Binder Mutations at the Trp70/Trp71 and His14/Arg17/His19 Surfaces of an Mrr-like N-terminal Domain

The target was the bacterial restriction system protein Mrr-like N-terminal domain-containing protein, of which the chain used may be a single domain. Every structure and every binding outcome described here was computed, not measured.

Target sequence: MSKPDQIEVENVNHPDRRHNVDATKYQAVRKTLLEILPAKSPGLTQKQVQEQIKAKLPDELFPGGAKSGWWAKTVQLDLEAKSIIVRERTTPLRWYRS
Starting binder sequence: QKKKFKKSKEEKKVKKKMLAFIEELKKHAKESGADKKLIKALDDFKKKLKNGKSKDYKEIALFLISYLDDDDPLYKKLRKIFFN

Backbone model:
Amino acid sequence: MSKPDQIEVENVNHPDRRHNVDATKYQAVRKTLLEILPAKSPGLTQKQVQEQIKAKLPDELFPGGAKSGWWAKTVQLDLEAKSIIVRERTTPLRWYRS
Amino acid sequence: QKKKFKKSKEEKKVKKKMLAFIEELKKHAKESGADKKLIKALDDFKKKLKNGKSKDYKEIALFLISYLDDDDPLYKKLRKIFFN
Repeated sequence: MSKPDQIEVENVNHPDRRHNVDATKYQAVRKTLLEILPAKSPGLTQKQVQEQIKAKLPDELFPGGAKSGWWAKTVQLDLEAKSIIVRERTTPLRWYRS
Repeated sequence: QKKKFKKSKEEKKVKKKMLAFIEELKKHAKESGADKKLIKALDDFKKKLKNGKSKDYKEIALFLISYLDDDDPLYKKLRKIFFN
């Protein structure tokens, strides 16, 4: 069996609206998110996540950090729907690993 | 009555910004290789916004704020209008 080319992602804000994305890119972003996010409060803001994701994603998959913002949001929504990461209702919002 | 007119005018301005962001999301989704399910959902949101049904605006706003940074002016506006 070949590896699946796509993976289905959820949106914590719209659990009935699922779609597919590239599995290789998803896994790279997921790995990076779990590496940068703290294991407890206080979490990282969206700006901190975006900055660190862009800096750390493999250039082969994301040349010059292209589309890293959309990918970060996409994978964050999925991981939050799966209770792998948690949103803190601070101003600005923050995220950390469950 | 003037309060309602101002509110309706502000709603039209926000609707225009929501439509523009949907197009931006479609572009990013296509360039990132997201499947047709997401594209069809975004096209459906555009149709619903143009049809003017108020119940759909909150659903659409929630979807859009998922992809907006919380310091974005549109995020703040949609939060204020629909979610307080």

The starting design was an 84-residue helical minibinder. In its modelled pose, helix 1 and the loop after it lay along the target's Trp70, with binder Glu31 forming a salt bridge with target Lys67 and binder Asp35 hydrogen-bonding to target Asn20. On helix 2, Lys37 and Leu38 rested on target His19. On helix 3, Glu59 paired with target Arg17, Phe63 covered target His14, Ser66 reached target Asn13, and Tyr67 touched target Trp70 and Leu77. Each round below was compared with the incumbent, the best design so far, and only mutations predicted to improve on it were carried forward.

Round 1. The p.Ala41Gln/p.Glu59Tyr/p.Ser66Thr variant was set against the incumbent, and its predicted binding was far inferior; the incumbent stayed. Ala41 (helix 2) had made slight contact with target Arg17, Glu59 (helix 3) had held Arg17 by a salt bridge, and Ser66 (helix 3) had hydrogen-bonded to target Asn13. The variant gave no reliable pose, so its new contacts are unknown. Loss of the negative charge facing Arg17 may have contributed, since tyrosine cannot replace it.

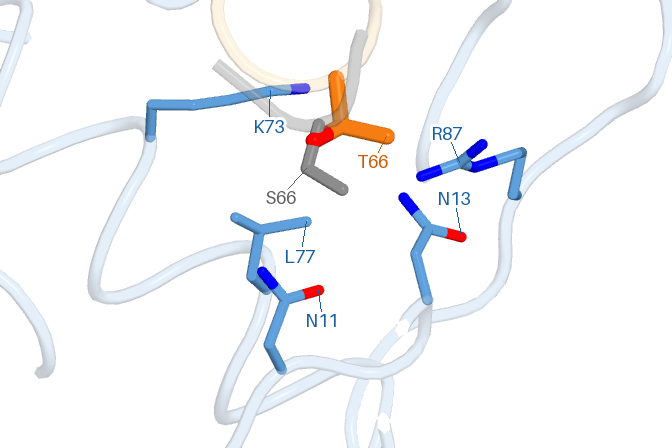
Close-up of p.Ser66Thr, with the old side chain in gray, the new one in orange and target residues including Asn11, Asn13, Lys73 and Leu77 in blue. Only one of the repeated predictions is pictured each time, with dashes for its possible hydrogen bonds; the description keeps to bonds found in a majority of the models.

Round 2. Scored: p.Lys37Phe/p.Asp44Glu/p.Ser66Asp. Verdict: a predicted gain, and the variant became the incumbent. On helix 2, Lys37 had touched only target His19, whereas Phe37 also covered Val21 and Thr74; Asp44 had no steady contact, whereas Glu44 formed a salt bridge with Arg17. On helix 3, Asp66 hydrogen-bonded to target Asn11, Asn13 and His14. The pose shifted, and Glu31 lost its salt bridge with Lys67. The added aromatic surface and acidic groups plausibly outweighed that loss, but the three mutations were not separated.

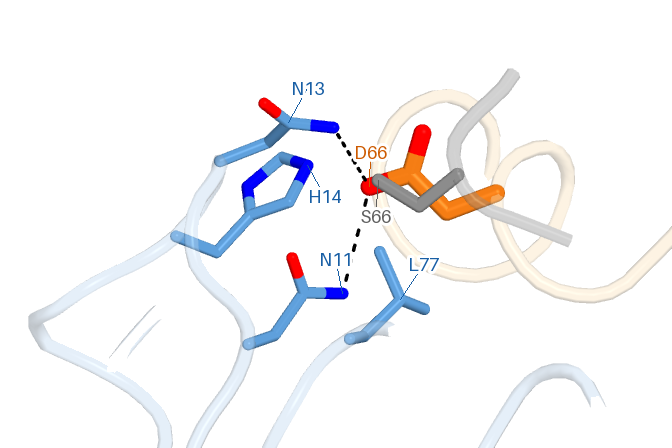
Close-up of p.Ser66Asp with target residues Asn11, Asn13, His14 and Leu77.

Round 3. Upon p.Ser32Glu/p.Leu62Ser/p.Phe63Tyr, the complex with the target was predicted to form far less readily, and the incumbent stayed. Glu32 (helix 1) settled against target Lys67, and Tyr63 (helix 3) gained a hydrogen bond to His19. However, residue 62 (helix 3) lost its backbone hydrogen bond to His14, and in the shifted pose binder His28, Ala29 and Gly33 lost contacts with Trp70 or Trp71. The new polar contacts probably did not repay the lost tryptophan contacts.

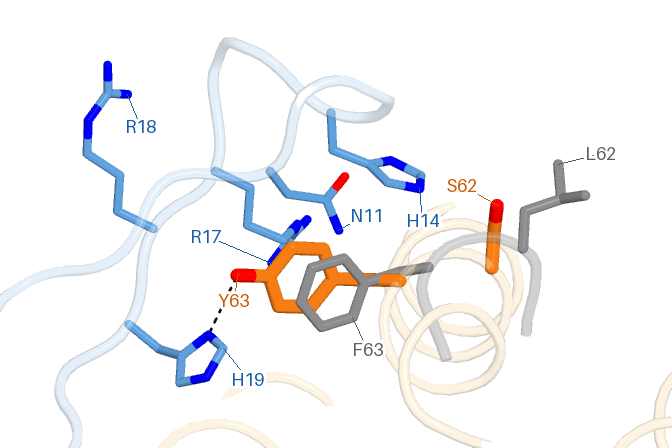
Close-up of p.Phe63Tyr and p.Leu62Ser with target residues including Asn11, His14, Arg17 and His19.

Round 4. p.Leu25Phe/p.Glu31Leu/p.Leu68Glu, applied to this binder, was predicted to yield a much looser binder of the target; the incumbent stayed. Leu25 (helix 1) and Leu68 (the loop after helix 3) had both rested on target Trp70, while Glu31 (helix 1) made only slight contact with Lys67. No trustworthy pose emerged. A charged glutamate in place of Leu68 was probably a poor match for the nonpolar face of Trp70.

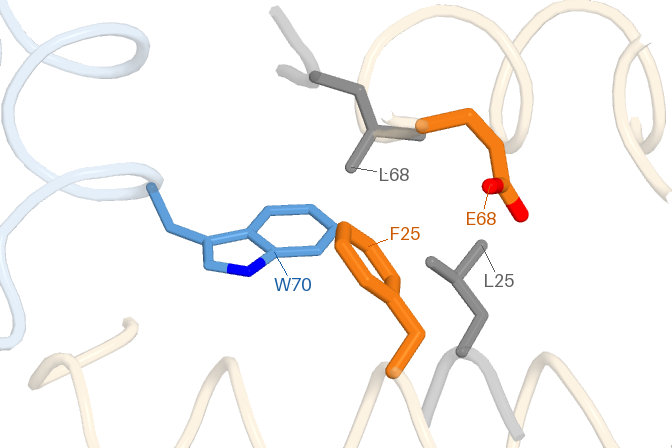
The variant laid onto the earlier design's pose, showing p.Leu68Glu and p.Leu25Phe near target Trp70.

Round 5. The p.Asp66Glu/p.Tyr67Ala/p.Asp69Glu variant was set against the incumbent, and its predicted binding was far inferior; the incumbent stayed. Asp66 had bonded to target Asn11, Asn13 and His14; Tyr67, also on helix 3, had bonded to Asn11 and covered Trp70, Lys73, Thr74 and Leu77; Asp69, in the following loop, had bonded to Gln50. The variant's placement was too uncertain to read. Alanine is much smaller than tyrosine and has no hydroxyl, so much of that contact was probably lost.

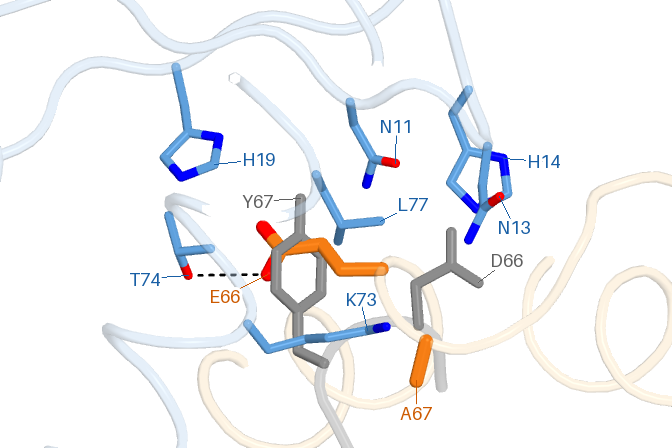
Close-up of p.Asp66Glu and p.Tyr67Ala with target residues including Asn11, Asn13, His14, Lys73, Thr74 and Leu77.

Round 6. Scored: p.Ser32Trp/p.Leu38Val/p.Asp66Tyr. Verdict: a large predicted loss, with the incumbent retained. The binder adopted a different pose. Trp32 (helix 1) moved onto target Gln46, Val38 (helix 2) lost the contact Leu38 had made with Trp70, and Tyr66 (helix 3) exchanged the bonds to Asn11, Asn13 and His14 for one to His19. The bulk of the two new aromatic side chains may have been hard to fit in the original arrangement.

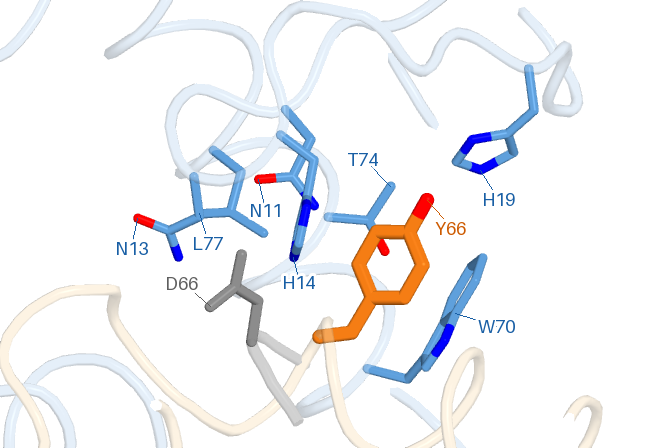
Close-up of p.Asp66Tyr with target residues including Asn11, Asn13, His14, His19 and Leu77.

Round 7. Upon p.Glu31Val/p.Phe37Tyr/p.Phe63His, the complex was predicted to form far less readily, and the incumbent stayed. Glu31 (helix 1) had only grazed target Lys67, but Phe37 (helix 2) had covered His19, Val21 and Thr74, and Phe63 (helix 3) had covered His14, Arg17 and His19. The model could not place the variant with confidence. Both phenylalanines became more polar, which may have weakened these contacts.

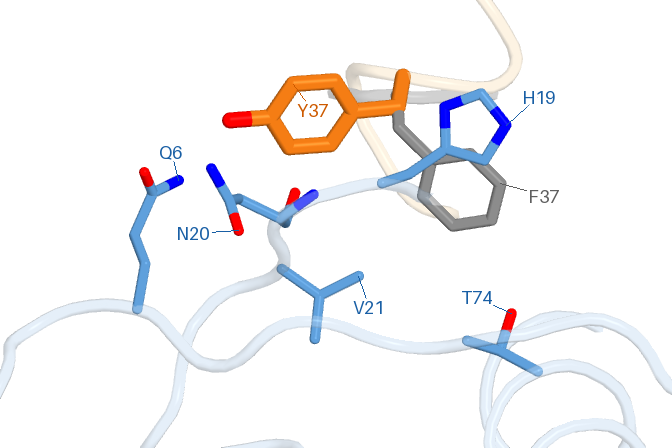
The variant laid onto the earlier design's pose, showing p.Phe37Tyr with target residues including His19, Val21 and Thr74.

Round 8. p.Leu38Ile/p.Phe63Tyr/p.Ile65Ala, applied to this binder, was predicted to yield a much looser binder; the incumbent stayed. Ile38 (helix 2) kept its place on target Trp70, and Tyr63 (helix 3) gained bonding to His19 while leaving most of its other contacts intact. Residue 65 (helix 3) had no steady target contact before or after. Elsewhere, His28 lost its contacts with Trp70, and Gly33 lost its backbone bond to Trp71, which may account for part of the drop.

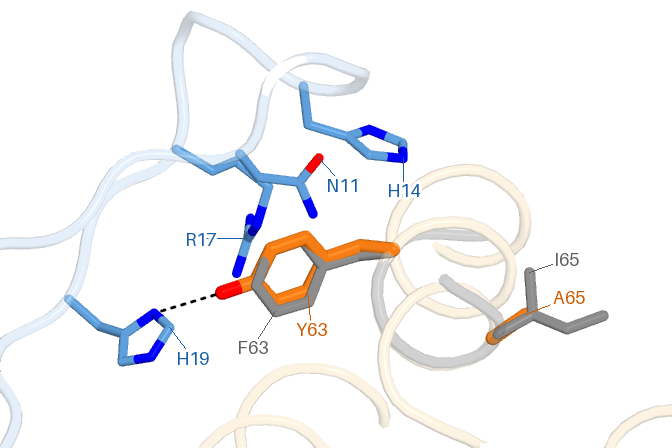
Close-up of p.Phe63Tyr and p.Ile65Ala with target residues Asn11, His14, Arg17 and His19.

Round 9. The p.Phe63Tyr/p.Leu68Gly/p.Asp69Gly variant was set against the incumbent, and its predicted binding was far inferior; the incumbent stayed. Phe63 (helix 3) had covered target His14, Arg17 and His19, while the loop residues Leu68 and Asp69 had met Trp70 and the Gln46/Gln50 pair. No dependable pose was obtained. Glycine has no side chain to replace either loop contact, a likely handicap.

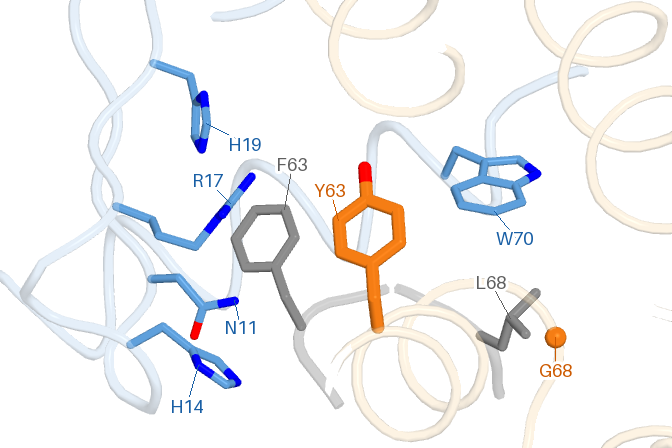
The variant laid onto the earlier design's pose, showing p.Phe63Tyr and p.Leu68Gly with target residues including His14, Arg17, His19 and Trp70.

Round 10. Scored: p.Ser32Asp/p.Glu44Tyr/p.Leu62Ser. Verdict: a large predicted loss, with the incumbent retained. Asp32 (helix 1) gained salt bridges with target Lys25 and Lys67, and Ser62 (helix 3) kept the backbone bond to His14. Tyr44 (helix 2), however, lost the salt bridge with Arg17, as expected for an uncharged side chain. The pose shifted, and His28, Ala29 and Gly33 lost contacts with the tryptophans.

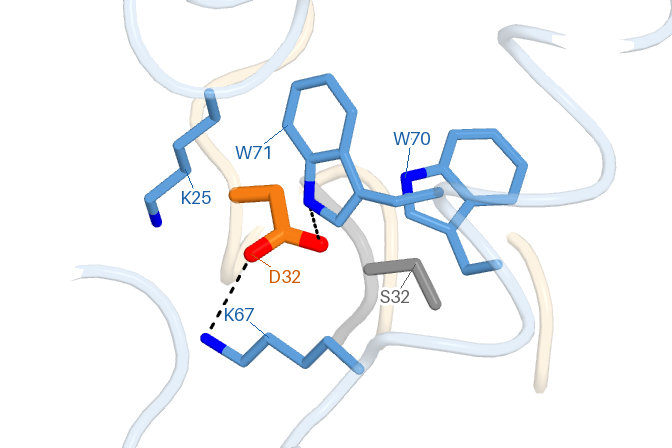
The old binder laid onto the new pose, showing p.Ser32Asp with target residues Lys25, Lys67, Trp70 and Trp71.

Round 11. Upon p.Glu31Trp/p.Phe63Leu/p.Asp69Trp, the complex was predicted to form far less readily, and the incumbent stayed. Glu31 (helix 1) had made slight contact with target Lys67, Phe63 (helix 3) had covered His14, Arg17 and His19, and Asp69 (loop) had bonded to Gln50. The resulting pose was unreliable. Tryptophan lacks the acidic group that Asp69 offered the glutamines, a possible cause.

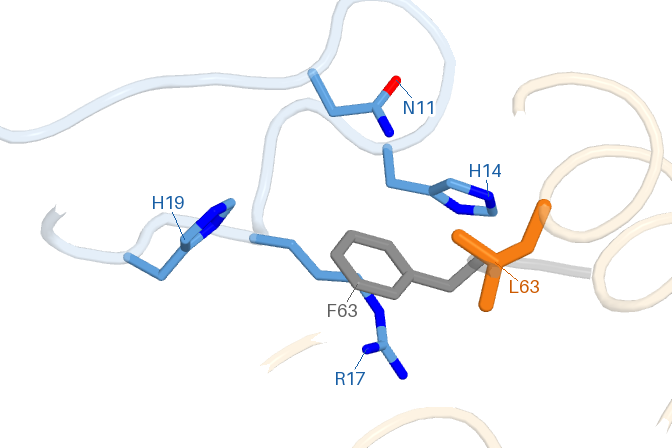
Close-up of p.Phe63Leu with target residues Asn11, His14, Arg17 and His19.

Round 12. p.Asp35Glu/p.Phe63Leu/p.Asp69Asn, applied to this binder, was predicted to yield a much looser binder; the incumbent stayed. Glu35 (loop after helix 1) bonded to target Trp71 but lost the bond to the backbone of Asp22. Leu63 (helix 3) no longer touched His19, consistent with its smaller, non-aromatic side chain. Asn69 (loop) kept its bond to Gln50 but not its contact with Gln46. Leu25 and His28 also came away from Trp70.

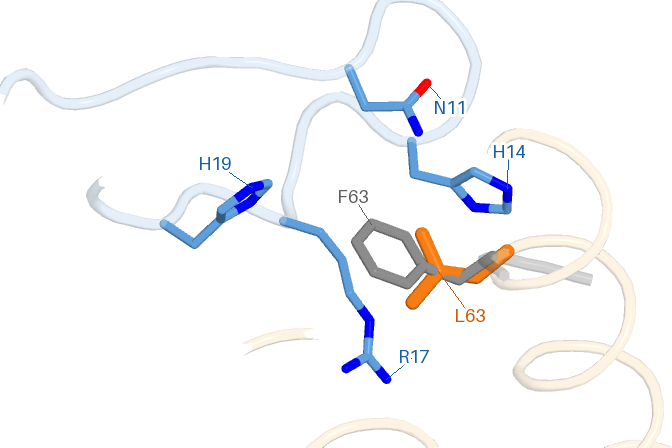
Close-up of p.Phe63Leu with target residues Asn11, His14, Arg17 and His19.

Round 13. The p.Ala41Thr/p.Glu44Arg/p.Asp69Leu variant was set against the incumbent, and its predicted binding was far inferior; the incumbent stayed. On helix 2, Ala41 had lightly touched target Arg17 and Glu44 had formed a salt bridge with it; in the loop, Asp69 had bonded to Gln50. No pose could be trusted. Arg44 would have replaced attraction to Arg17 with repulsion between like charges, a probable contributor.

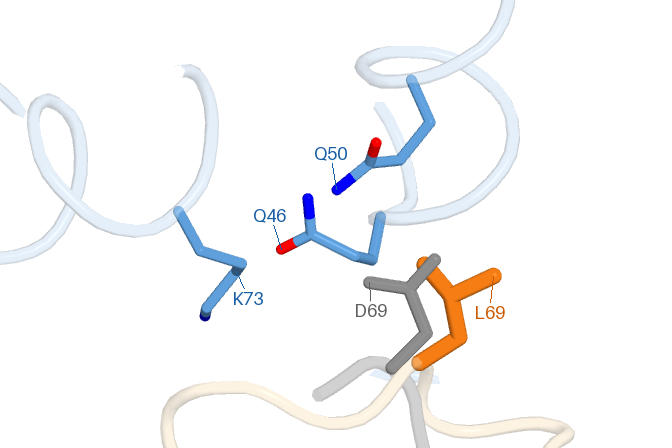
Close-up of p.Asp69Leu with target residues Gln46, Gln50 and Lys73.

Round 14. Scored: p.Ala34Val/p.Asp35Glu/p.Leu68Met. Verdict: a large predicted loss, with the incumbent retained. In the loop after helix 1, Val34 kept only slight contact with target Trp70, and Glu35 lost Val21, Trp71 and the bond to the backbone of Asp22. Met68 (loop after helix 3) stayed on Trp70 and gained a backbone bond to Lys73. His28 and Ala29 left Trp70, perhaps because the bulkier Val34 was harder to accommodate.

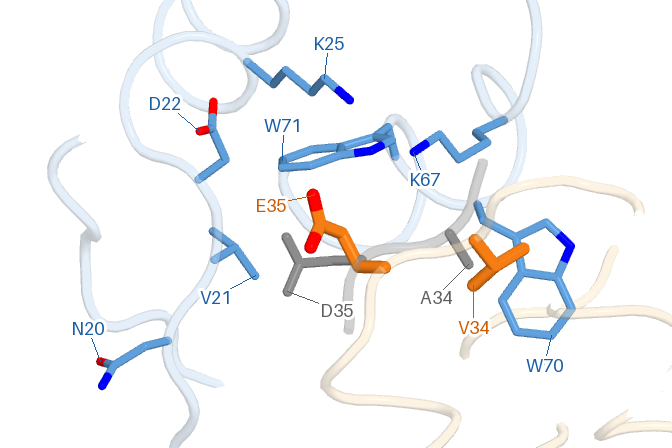
Close-up of p.Asp35Glu and p.Ala34Val with target residues including Val21, Asp22, Lys67, Trp70 and Trp71.

Round 15. Upon p.Ala29Val/p.Ala34Lys/p.Asp69Tyr, the complex was predicted to form far less readily, and the incumbent stayed. Ala29 (helix 1) and Ala34 (loop) had both lain against target Trp70, and Asp69 (loop) had bonded to Gln50. The model offered no firm pose. Larger side chains replaced both alanines, and crowding near Trp70 is a plausible reason.

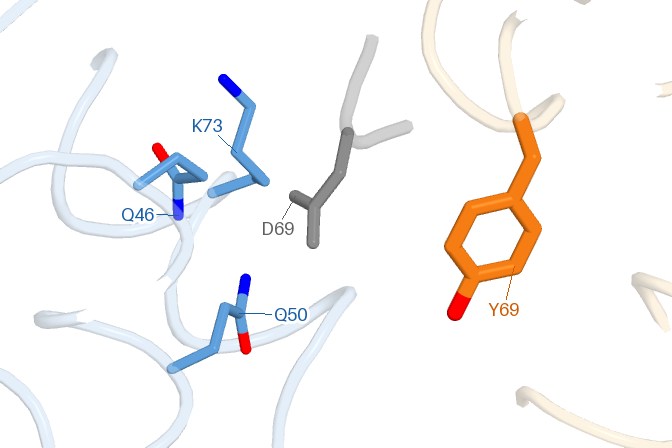
The variant laid onto the earlier design's pose, showing p.Asp69Tyr with target residues Gln46, Gln50 and Lys73.

Round 16. p.Ser32Glu/p.Asp35Pro/p.Leu38Ile, applied to this binder, was predicted to yield a tighter binder of the target and became the incumbent. Glu32 (helix 1) made only slight contact with target Lys67 and Trp70, and Ile38 (helix 2) stayed on Trp70 as Leu38 had. In the loop, Asp35 had touched Val21 and Trp71 and bonded to the backbone of Asp22; Pro35 instead lay against Trp70, Trp71 and Thr74. A nonpolar proline probably suited the tryptophans, though the mutations were not tested apart.

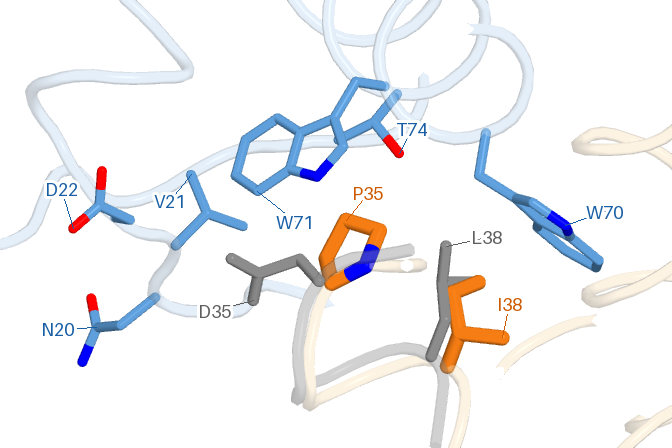
Close-up of p.Asp35Pro and p.Leu38Ile with target residues including Val21, Asp22, Trp70, Trp71 and Thr74.

The last incumbent was the best design overall, predicted to bind far better than the starting design. It carried p.Ser32Glu, p.Asp35Pro, p.Lys37Phe, p.Leu38Ile, p.Asp44Glu and p.Ser66Asp.

Final binder sequence: QKKKFKKSKEEKKVKKKMLAFIEELKKHAKEEGAPKFIIKALDEFKKKLKNGKSKDYKEIALFLIDYLDDDDPLYKKLRKIFFN

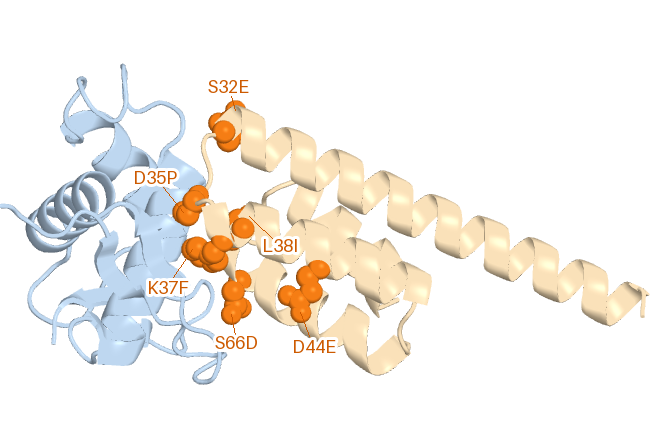
The whole final complex, with the target in pale blue, the binder in pale orange and the side chains that differ from the start as orange spheres.

For this target, the predictions favored a nonpolar surface around Trp70 and Trp71, built from binder Leu25, Ala29, Ala34, Pro35, Ile38 and Leu68, with Tyr67 reaching across to Leu77. Small residues were favored at 29 and 34, where every larger replacement fell in a losing round. Aromatic Phe37 and Phe63 suited the surface around His19; tyrosine, histidine and leucine at 63 all accompanied losses, even where tyrosine gained a hydrogen bond. Acidic side chains were favored at 44, facing Arg17, at 66, facing Asn11, Asn13 and His14, and at 69, facing Gln46 and Gln50. Length may also matter, since glutamate at 66 and 69 appeared in a losing round. The predictions advised against losing the charge at 44 or trading Trp70 contacts for new polar ones elsewhere. These lessons remain tentative, because mutations were always tested in threes: p.Ser32Glu and p.Leu38Ile each appeared in both a losing and a winning round, so their value probably depended on their companions.